The target is a bacterial HxlR-type helix-turn-helix protein, or possibly one domain of it. The site combines a helical surface with a pair of strands and the proline-rich loop between them.

Target sequence: MTPTERDYRQQEAFHRLTDVLRCKWTVAVLDALGQGINRPGQILRALPGLTTKVLYERVHKLERYGLVVRRAYPELPPRVEYELTERGQQLIELIRQMRAFAQAWVDEVAEDASFTEK

Starting nanobody, the first baseline: EVQLAESGGGLVEPGGSLRLSCAASGRTIDDFNLGWGRQAPGKQRELVATIFPDGEAVYVDSVKGRFTISRDNAKNTVYLQMNSLKPEDTAVYYCNAKDILGDDPDDISWGQGTQVTVSS

Co-folded model of the target and the binder:
């Protein structure tokens, strides 16, 4: 792989990552899956305000990106479950670290504001 | 409450085709898993097909490649296209609906059924 080809693949991979992270519902659905909340009805109950349409748009995106696998079963009552792939598990861990960074950043801003009272 | 009404059943020769319809009322079907079941004389009701809110479908093995379930949310209707019909497909066909937000697995709405008979 040439350096130029590596650069293009890295850019594309980064675009997928930012596409996931820019949408609060996409991250929220991914988090629910990481906690074992993996059926559409369970996810909707866990995430007030999320609609069925948006849920399915988000899981389809995650599936296209190879972060989630859909499993549907010919049963009564109907059953469909989503499962994180190995890449999806890696992304959840990355998001957890990003949240810790963001929290530390907010704490620094709050400390500075308290310190410089006016 | 969702109410379901099936139609389109009848008598058809082996190898023939039939299209079942299920009209829903009382609620829109957008947030429902919809499906078809069937019950042959002296047998238990069995699943035939399910279609999810995103339009994806699952089928039991005995009908794969022959039956197609579809939904039209604008008409509040679900369909079952049955091709290459066999005598063993003879049954009363029931439409069903399950609200995806409900947590009671037994809370499934069923229609009254429509008879399909495949015979020479």
């Amino acid at each position: 792989m040439t350096p130029t080809e590596r650069d293009y693949r890295q850019q594309e991979a980064f675009h997928r990552l930012t596409d996931v992270l820019r949408c609060k519902w996409t991250v929220a659905v991914l988090d629910a899956l990481g906690q074992g909340i993996n059926r559409p009805g369970q996810i909707l109950r866990a995430l007030p305000g999320l609609t069925t349409k948006v849920l399915y748009e988000r899981v389809h995106k995650l599936e296209r990106y190879g972060l989630v696998v859909r499993r549907a079963y010919p049963e009564l009552p109907p059953r469909v479950e989503y499962e994180l792939t190995e890449r999806g598990q890696q992304l959840i861990e990355l998001i957890r670290q990003m949240r810790a960074f963001a929290q530390a950043w907010v704490d620094e801003v709050a400390e500075d504001a308290s310190f410089t009272e006016k | 409450e969702v109410q379901l009404a099936e139609s389109g059943g009848g008598l058809v020769e082996p190898g023939g085709s039939l299209r079942l319809s299920c009209a829903a009322s009382g609620r829109t079907i957008d947030d429902f898993n919809l499906g078809w079941g069937r019950q042959a004389p002296g047998k238990q009701r069995e699943l035939v097909a399910t279609i999810f809110p995103d339009g994806e479908a699952v089928y039991v093995d005995s009908v794969k490649g022959r039956f197609t379930i579809s939904r039209d949310n604008a008409k509040n209707t679900v369909y079952l296209q049955m091709n290459s019909l066999k005598p063993e497909d003879t049954a009363v066909y029931y439409c069903n609906a399950k609200d995806i937000l409900g947590d009671d697995p037994d809370d499934i709405s069923w229609g009254q059924g429509t008879q399909v008979t495949v015979s020479s």

Numbering runs sequentially along each chain, not by an antibody scheme, and all mutations are in the nanobody. Every structure and effect on binding here comes from computation, not experiment.

The first design is p.Val58Met + p.Pro105Trp. Val58 in CDR2 rests on target Ala72 and Pro74, and Pro105 in CDR3 on target Pro77. Against the baseline, the pair computes as negative for binding. Methionine reaches further along the target loop, but tryptophan finds no steady partner and other nanobody contacts lapse, which may outweigh that gain.

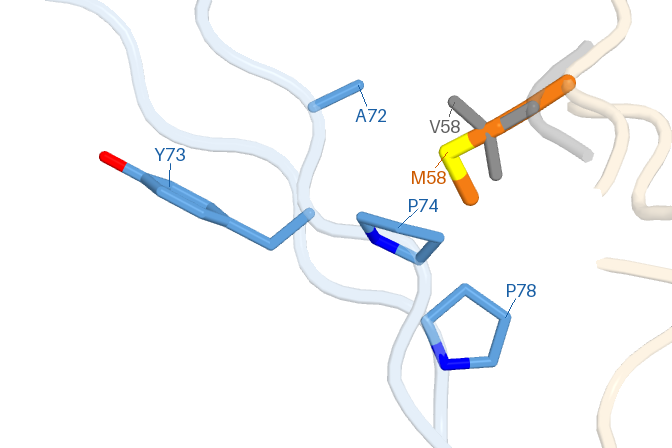
Here p.Val58Met is shown beside target Ala72, Tyr73, Pro74 and Pro78, with the old side chain gray, the new one orange and target residues blue. In every panel, a dashed line is a polar contact in that particular model; the text follows the consensus of the predictions, so the two can differ.

Let's talk about p.Pro53Tyr + p.Pro105Tyr, replacing the CDR2 proline against target Thr52 and Tyr56 and the CDR3 proline against target Pro77. Predicted binding suffers badly. The tyrosines hydrogen-bond to target Tyr82 and Arg39, respectively, but nanobody Asp54 loses target His60, perhaps because added bulk displaces CDR2.

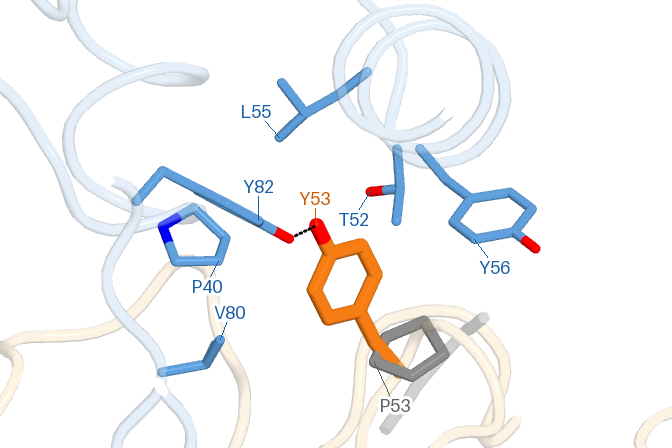
The p.Pro53Tyr site, with target Pro40, Thr52, Tyr56 and Tyr82.

In p.Asp54Leu + p.Leu101Tyr, the outgoing aspartate touches target Tyr56 and hydrogen-bonds to His60, while the CDR3 leucine lies against target Leu44, its backbone bonded to target Arg45. The computed verdict is strongly unfavorable. No reliable pose emerges; losing the polar side chain or enlarging the leucine could each be responsible.

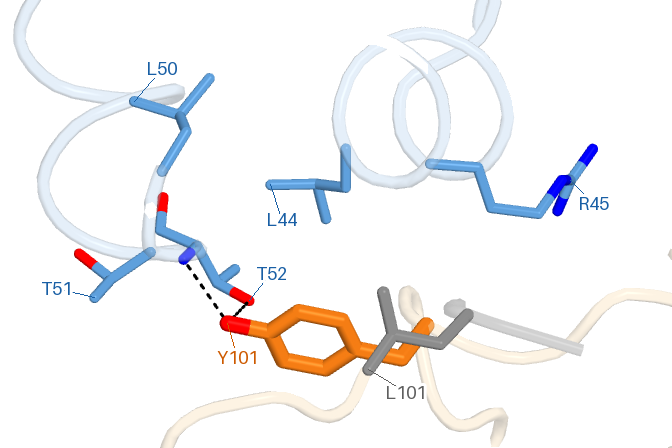
The p.Leu101Tyr site, with target Leu44, Arg45 and Thr52.

Next, p.Pro53Glu + p.Leu101Gln changes the residues lying on target Thr52 and Tyr56 and on target Leu44. When these enter the baseline, predicted binding declines sharply. The nanobody cannot be placed confidently, plausibly because polar groups replace hydrocarbon at both packing sites.

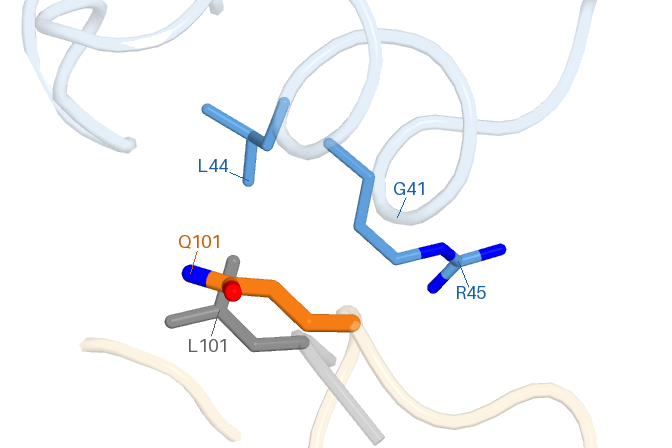
The p.Leu101Gln site, with target Gly41, Leu44 and Arg45.

With p.Leu101Tyr + p.Asp103Trp, the leucine on target Leu44 changes along with an aspartate that only grazes target Arg45. It would seem that this leaves predicted affinity far lower. Again the pose is uncertain, and the aromatic rings may be too bulky here.

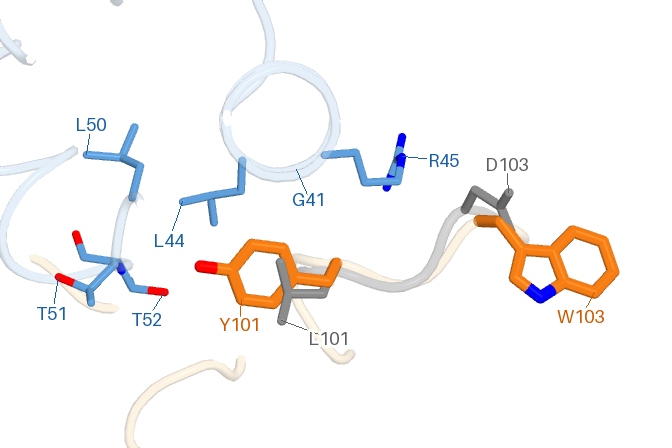
Both p.Leu101Tyr and p.Asp103Trp, laid onto the baseline's pose near target Leu44 and Arg45.

Now take p.Pro53Val + p.Glu56Trp, where the proline meets target Thr52 and Tyr56 and the CDR2 glutamate lies against target Arg70. Relative to the baseline, the computed effect on binding is strongly negative. Valine keeps proline's partners, while tryptophan spreads onto target Ala72 and Val80. Contacts with the target loop slip, suggesting that the large ring shifts the nanobody.

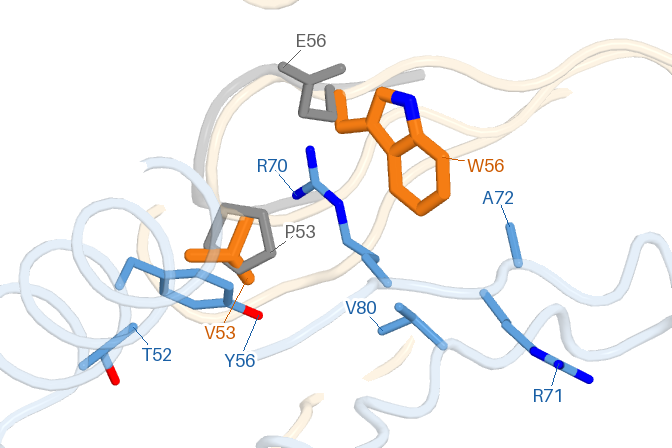
The p.Pro53Val + p.Glu56Trp pair, with target Thr52, Tyr56, Arg70, Ala72 and Val80.

Consider p.Ile100Ser + p.Gly102Trp in CDR3. The isoleucine sits against target Leu44 and Thr52; the glycine just brushes target Arg45. The pair greatly hurts predicted binding. With no dependable pose, I can only suspect lost hydrophobic packing, crowding by tryptophan, or both.

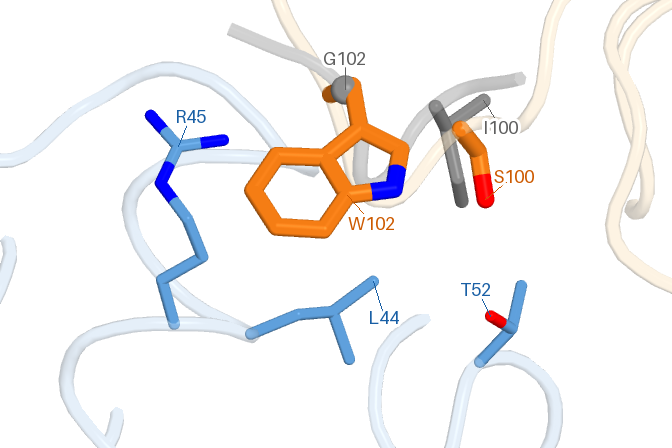
The p.Ile100Ser + p.Gly102Trp pair, with target Leu44, Arg45 and Thr52.

In p.Asp31Glu + p.Val58Ala, the original CDR1 aspartate hydrogen-bonds to target Thr52, and the valine covers target Ala72 and Pro74. The modelled verdict on binding is very unfavorable. No trustworthy pose results. A longer acid might miss the threonine, and alanine offers less packing surface.

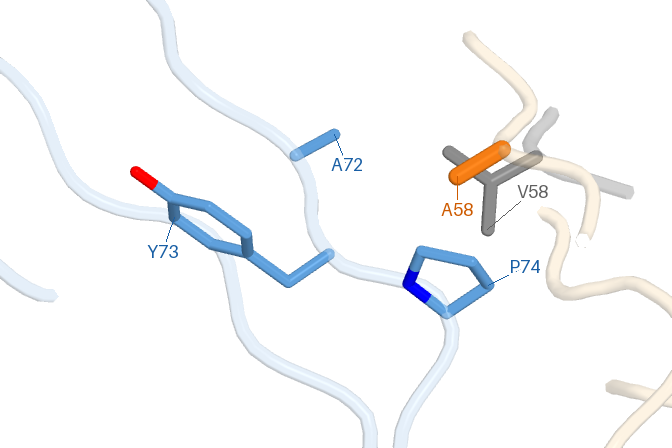
The p.Val58Ala site, with target Ala72, Tyr73 and Pro74.

The design p.Asp31Asn + p.Asp103Asn neutralizes the aspartate bonded to target Thr52 and the one skimming target Arg45. With these in the baseline, predicted binding declines. Both asparagines behave as the acids did, although nanobody Lys98 and Ile100 lose some packing. The local contacts don't explain the drop.

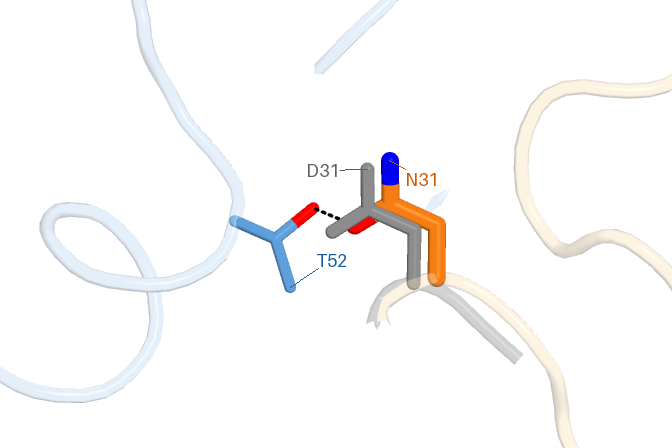
The p.Asp31Asn site, with target Thr52.

Then comes p.Asn33Phe + p.Gly102Ser. Asn33 in CDR1 touches target Pro78, and Gly102 hardly reaches target Arg45. Predicted affinity appears to end up higher, and this becomes the baseline. Phenylalanine spans target Pro78 and Val80, nanobody Ile100 shifts toward target Pro40 and Tyr56, and serine stays peripheral. A ring on this nonpolar patch is the likelier cause, though neither mutation is tested alone.

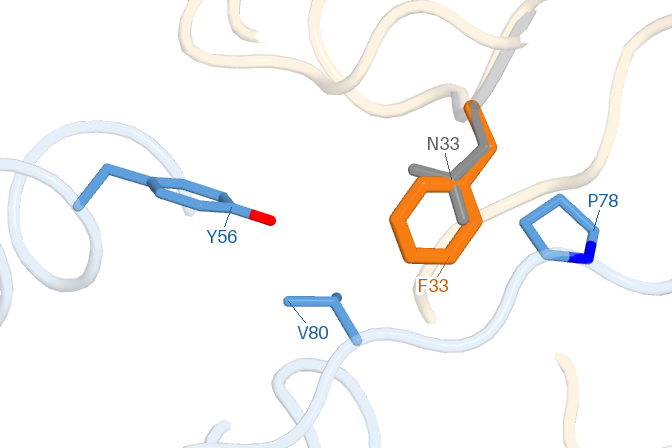
The p.Asn33Phe site, with target Tyr56, Pro78 and Val80.

In p.Phe52Asp + p.Pro53Val, the CDR2 phenylalanine lies on target Ala72 and Val80, and the proline on target Thr52 and Tyr56. Against the baseline, the pair computes as positive for binding, and both are carried forward. Aspartate hydrogen-bonds to target Tyr56 and takes over a salt bridge to target Arg70 from nanobody Asp54, while valine preserves proline's packing. Those polar bonds probably help, since the same valine fared poorly alongside p.Glu56Trp.

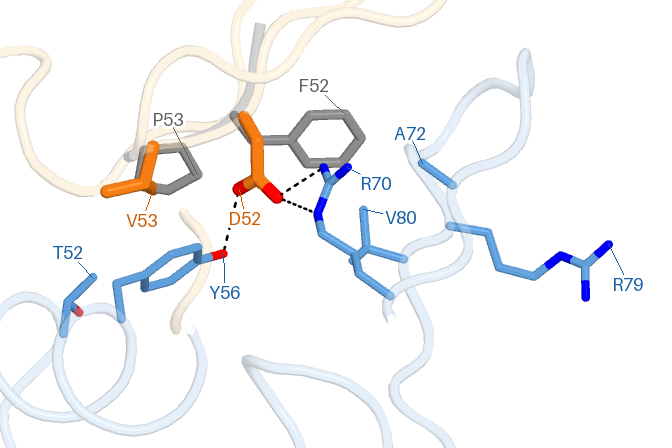
The p.Phe52Asp + p.Pro53Val pair, with target Thr52, Tyr56, Arg70, Ala72 and Val80.

Let's turn to p.Asp54Val + p.Asp103Glu, replacing aspartates that rest on target Tyr56 and graze target Arg45. This hurts predicted binding severely. Valine still touches the tyrosine and glutamate gains a salt bridge to the arginine, but nanobody Asp52 loses its hold on target Tyr56. As with the earlier leucine, a hydrophobic residue at 54 may unsettle this polar turn.

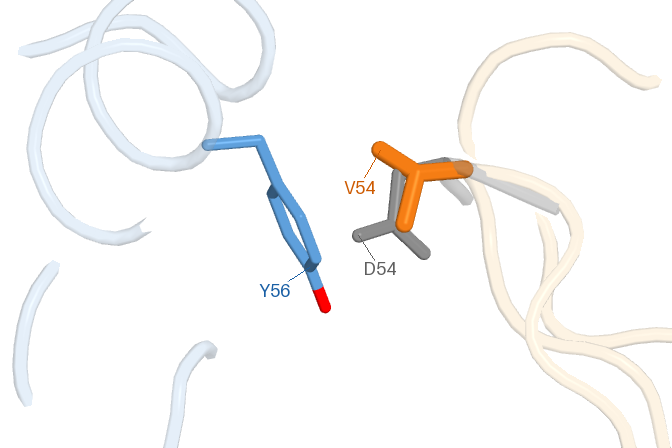
The p.Asp54Val site, with target Tyr56.

For p.Leu101Ala + p.Pro105Val, the leucine contacts target Leu44 and Arg45, while the proline now only skims target Pro77. The predicted verdict is unfavorable. Valine meets target Pro77 and alanine keeps the backbone bond to target Arg45, but nanobody residues 100 and 101 both lose target Leu44. That packing probably matters.

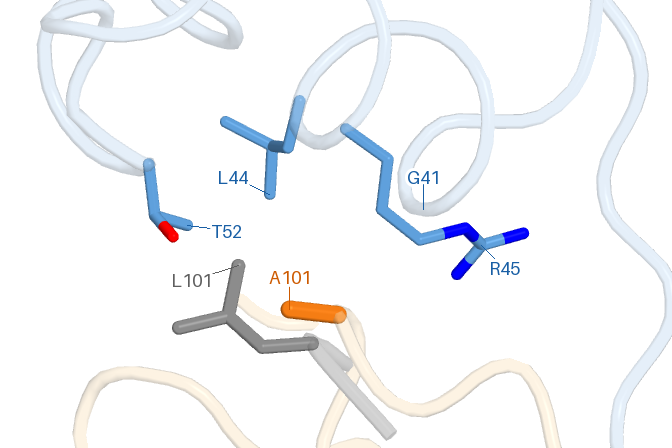
The p.Leu101Ala site, with target Gly41, Leu44, Arg45 and Thr52.

Next is p.Phe33Trp + p.Ile108Val. The phenylalanine covers target Pro78 and Val80, and the CDR3 isoleucine target Leu76 and Pro77. When the pair is introduced, modelled binding weakens. Tryptophan trades target Val80 for Pro40, and valine scarcely reaches target Leu76, so both may fit less snugly.

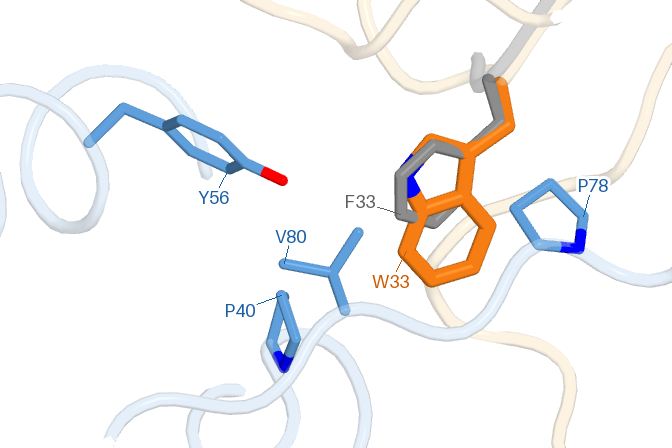
The p.Phe33Trp site, with target Pro40, Tyr56, Pro78 and Val80.

With p.Phe33Leu + p.Asn96Gln, the ring on target Pro78 and Val80 changes together with a CDR3 asparagine at the fringe of target Leu76. Predicted affinity seems to be left much lower. Leucine keeps the ring's partners, but glutamine moves onto target Pro78 as nanobody Lys98 leaves it. Despite salt bridges gained elsewhere, this rearranged packing may be costly.

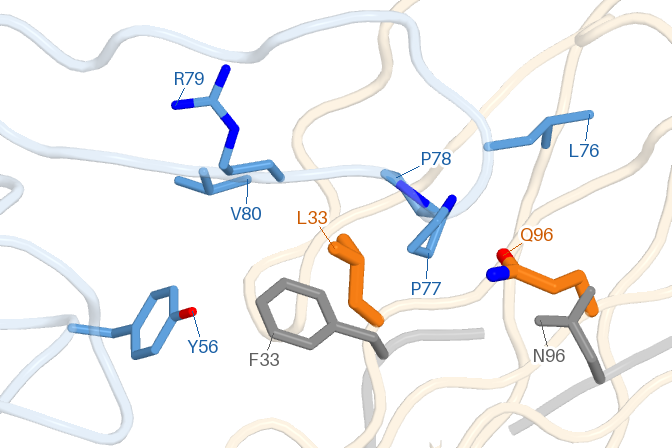
The p.Phe33Leu + p.Asn96Gln pair, with target Leu76, Pro77, Pro78 and Val80.

In p.Glu56Arg + p.Ile100Val, the glutamate lies against target Arg70, and the isoleucine among target Pro40, Leu44, Thr52 and Tyr56. The computed effect on binding is positive, making this the baseline. Valine retains only target Pro40. Arginine hydrogen-bonds to target His60 and forms a salt bridge with target Glu63, which plausibly outweighs the like charge of nearby target Arg70, though the mutations are not separated.

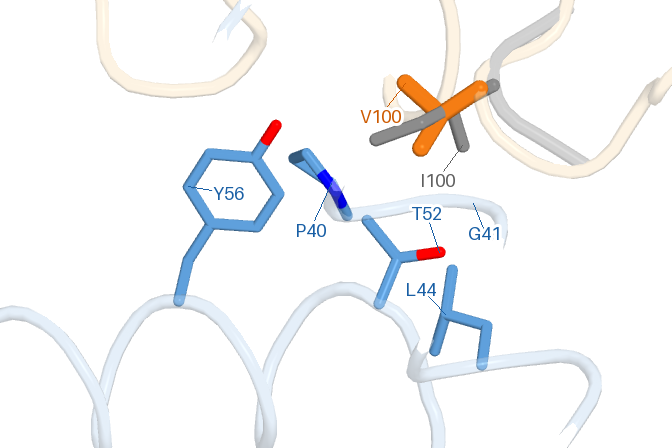
The p.Ile100Val site, with target Pro40, Leu44, Thr52 and Tyr56.

Let's look at p.Val53Phe + p.Pro105Phe, with the valine on target Thr52 and Tyr56 and the proline just touching target Pro77. Predicted binding is hurt considerably. Phe53 keeps the same partners and Phe105 settles on target Pro77, so the contacts explain little. The earlier tyrosine pair also lost, hinting that rings fit poorly at one or both positions.

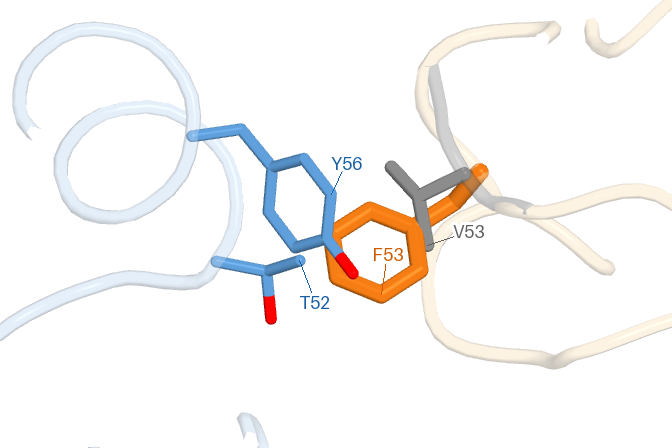
The p.Val53Phe site, with target Thr52 and Tyr56.

The best design is therefore p.Asn33Phe + p.Phe52Asp + p.Pro53Val + p.Glu56Arg + p.Ile100Val + p.Gly102Ser. It has a confidently modelled interface and is predicted to bind far better than the start.

Final sequence: EVQLAESGGGLVEPGGSLRLSCAASGRTIDDFFLGWGRQAPGKQRELVATIDVDGRAVYVDSVKGRFTISRDNAKNTVYLQMNSLKPEDTAVYYCNAKDVLSDDPDDISWGQGTQVTVSS

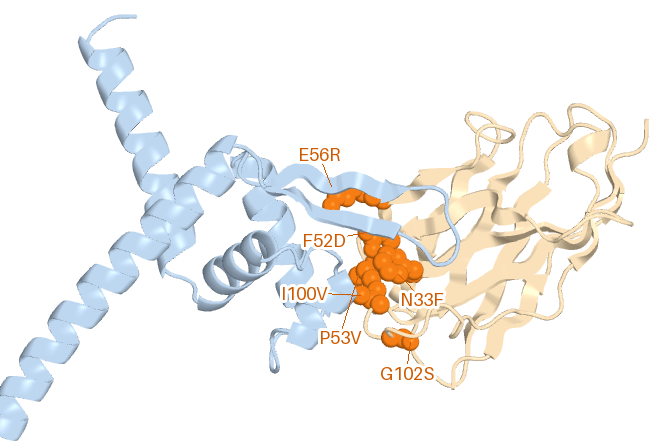
The final complex, with the target pale blue, the nanobody pale orange and side chains differing from the start as orange spheres.

For this target, the predictions favor polar CDR2 residues beside well-fitted hydrophobic packing. That means nanobody Asp52 facing target Tyr56 and Arg70, Asp54 facing target His60, and Arg56 reaching target Glu63, with a compact nonpolar residue at 53. Along the target's loop and strands, they favor nanobody Phe33, Val58 and Ile108, supported by Lys98 and framework Leu47 and Trp110. On the helical side, they favor nanobody Asp31 by target Thr52, an aliphatic residue at 100 near target Pro40, and Leu101 on target Leu44.

Since mutations always come in pairs, individual preferences remain inferences. Still, the predictions argue against aromatics at nanobody positions 53 and 105, hydrophobic replacements for Asp54, and larger, smaller or polar replacements for Leu101. They also suggest that a new salt bridge is of little use if established contacts are lost with it.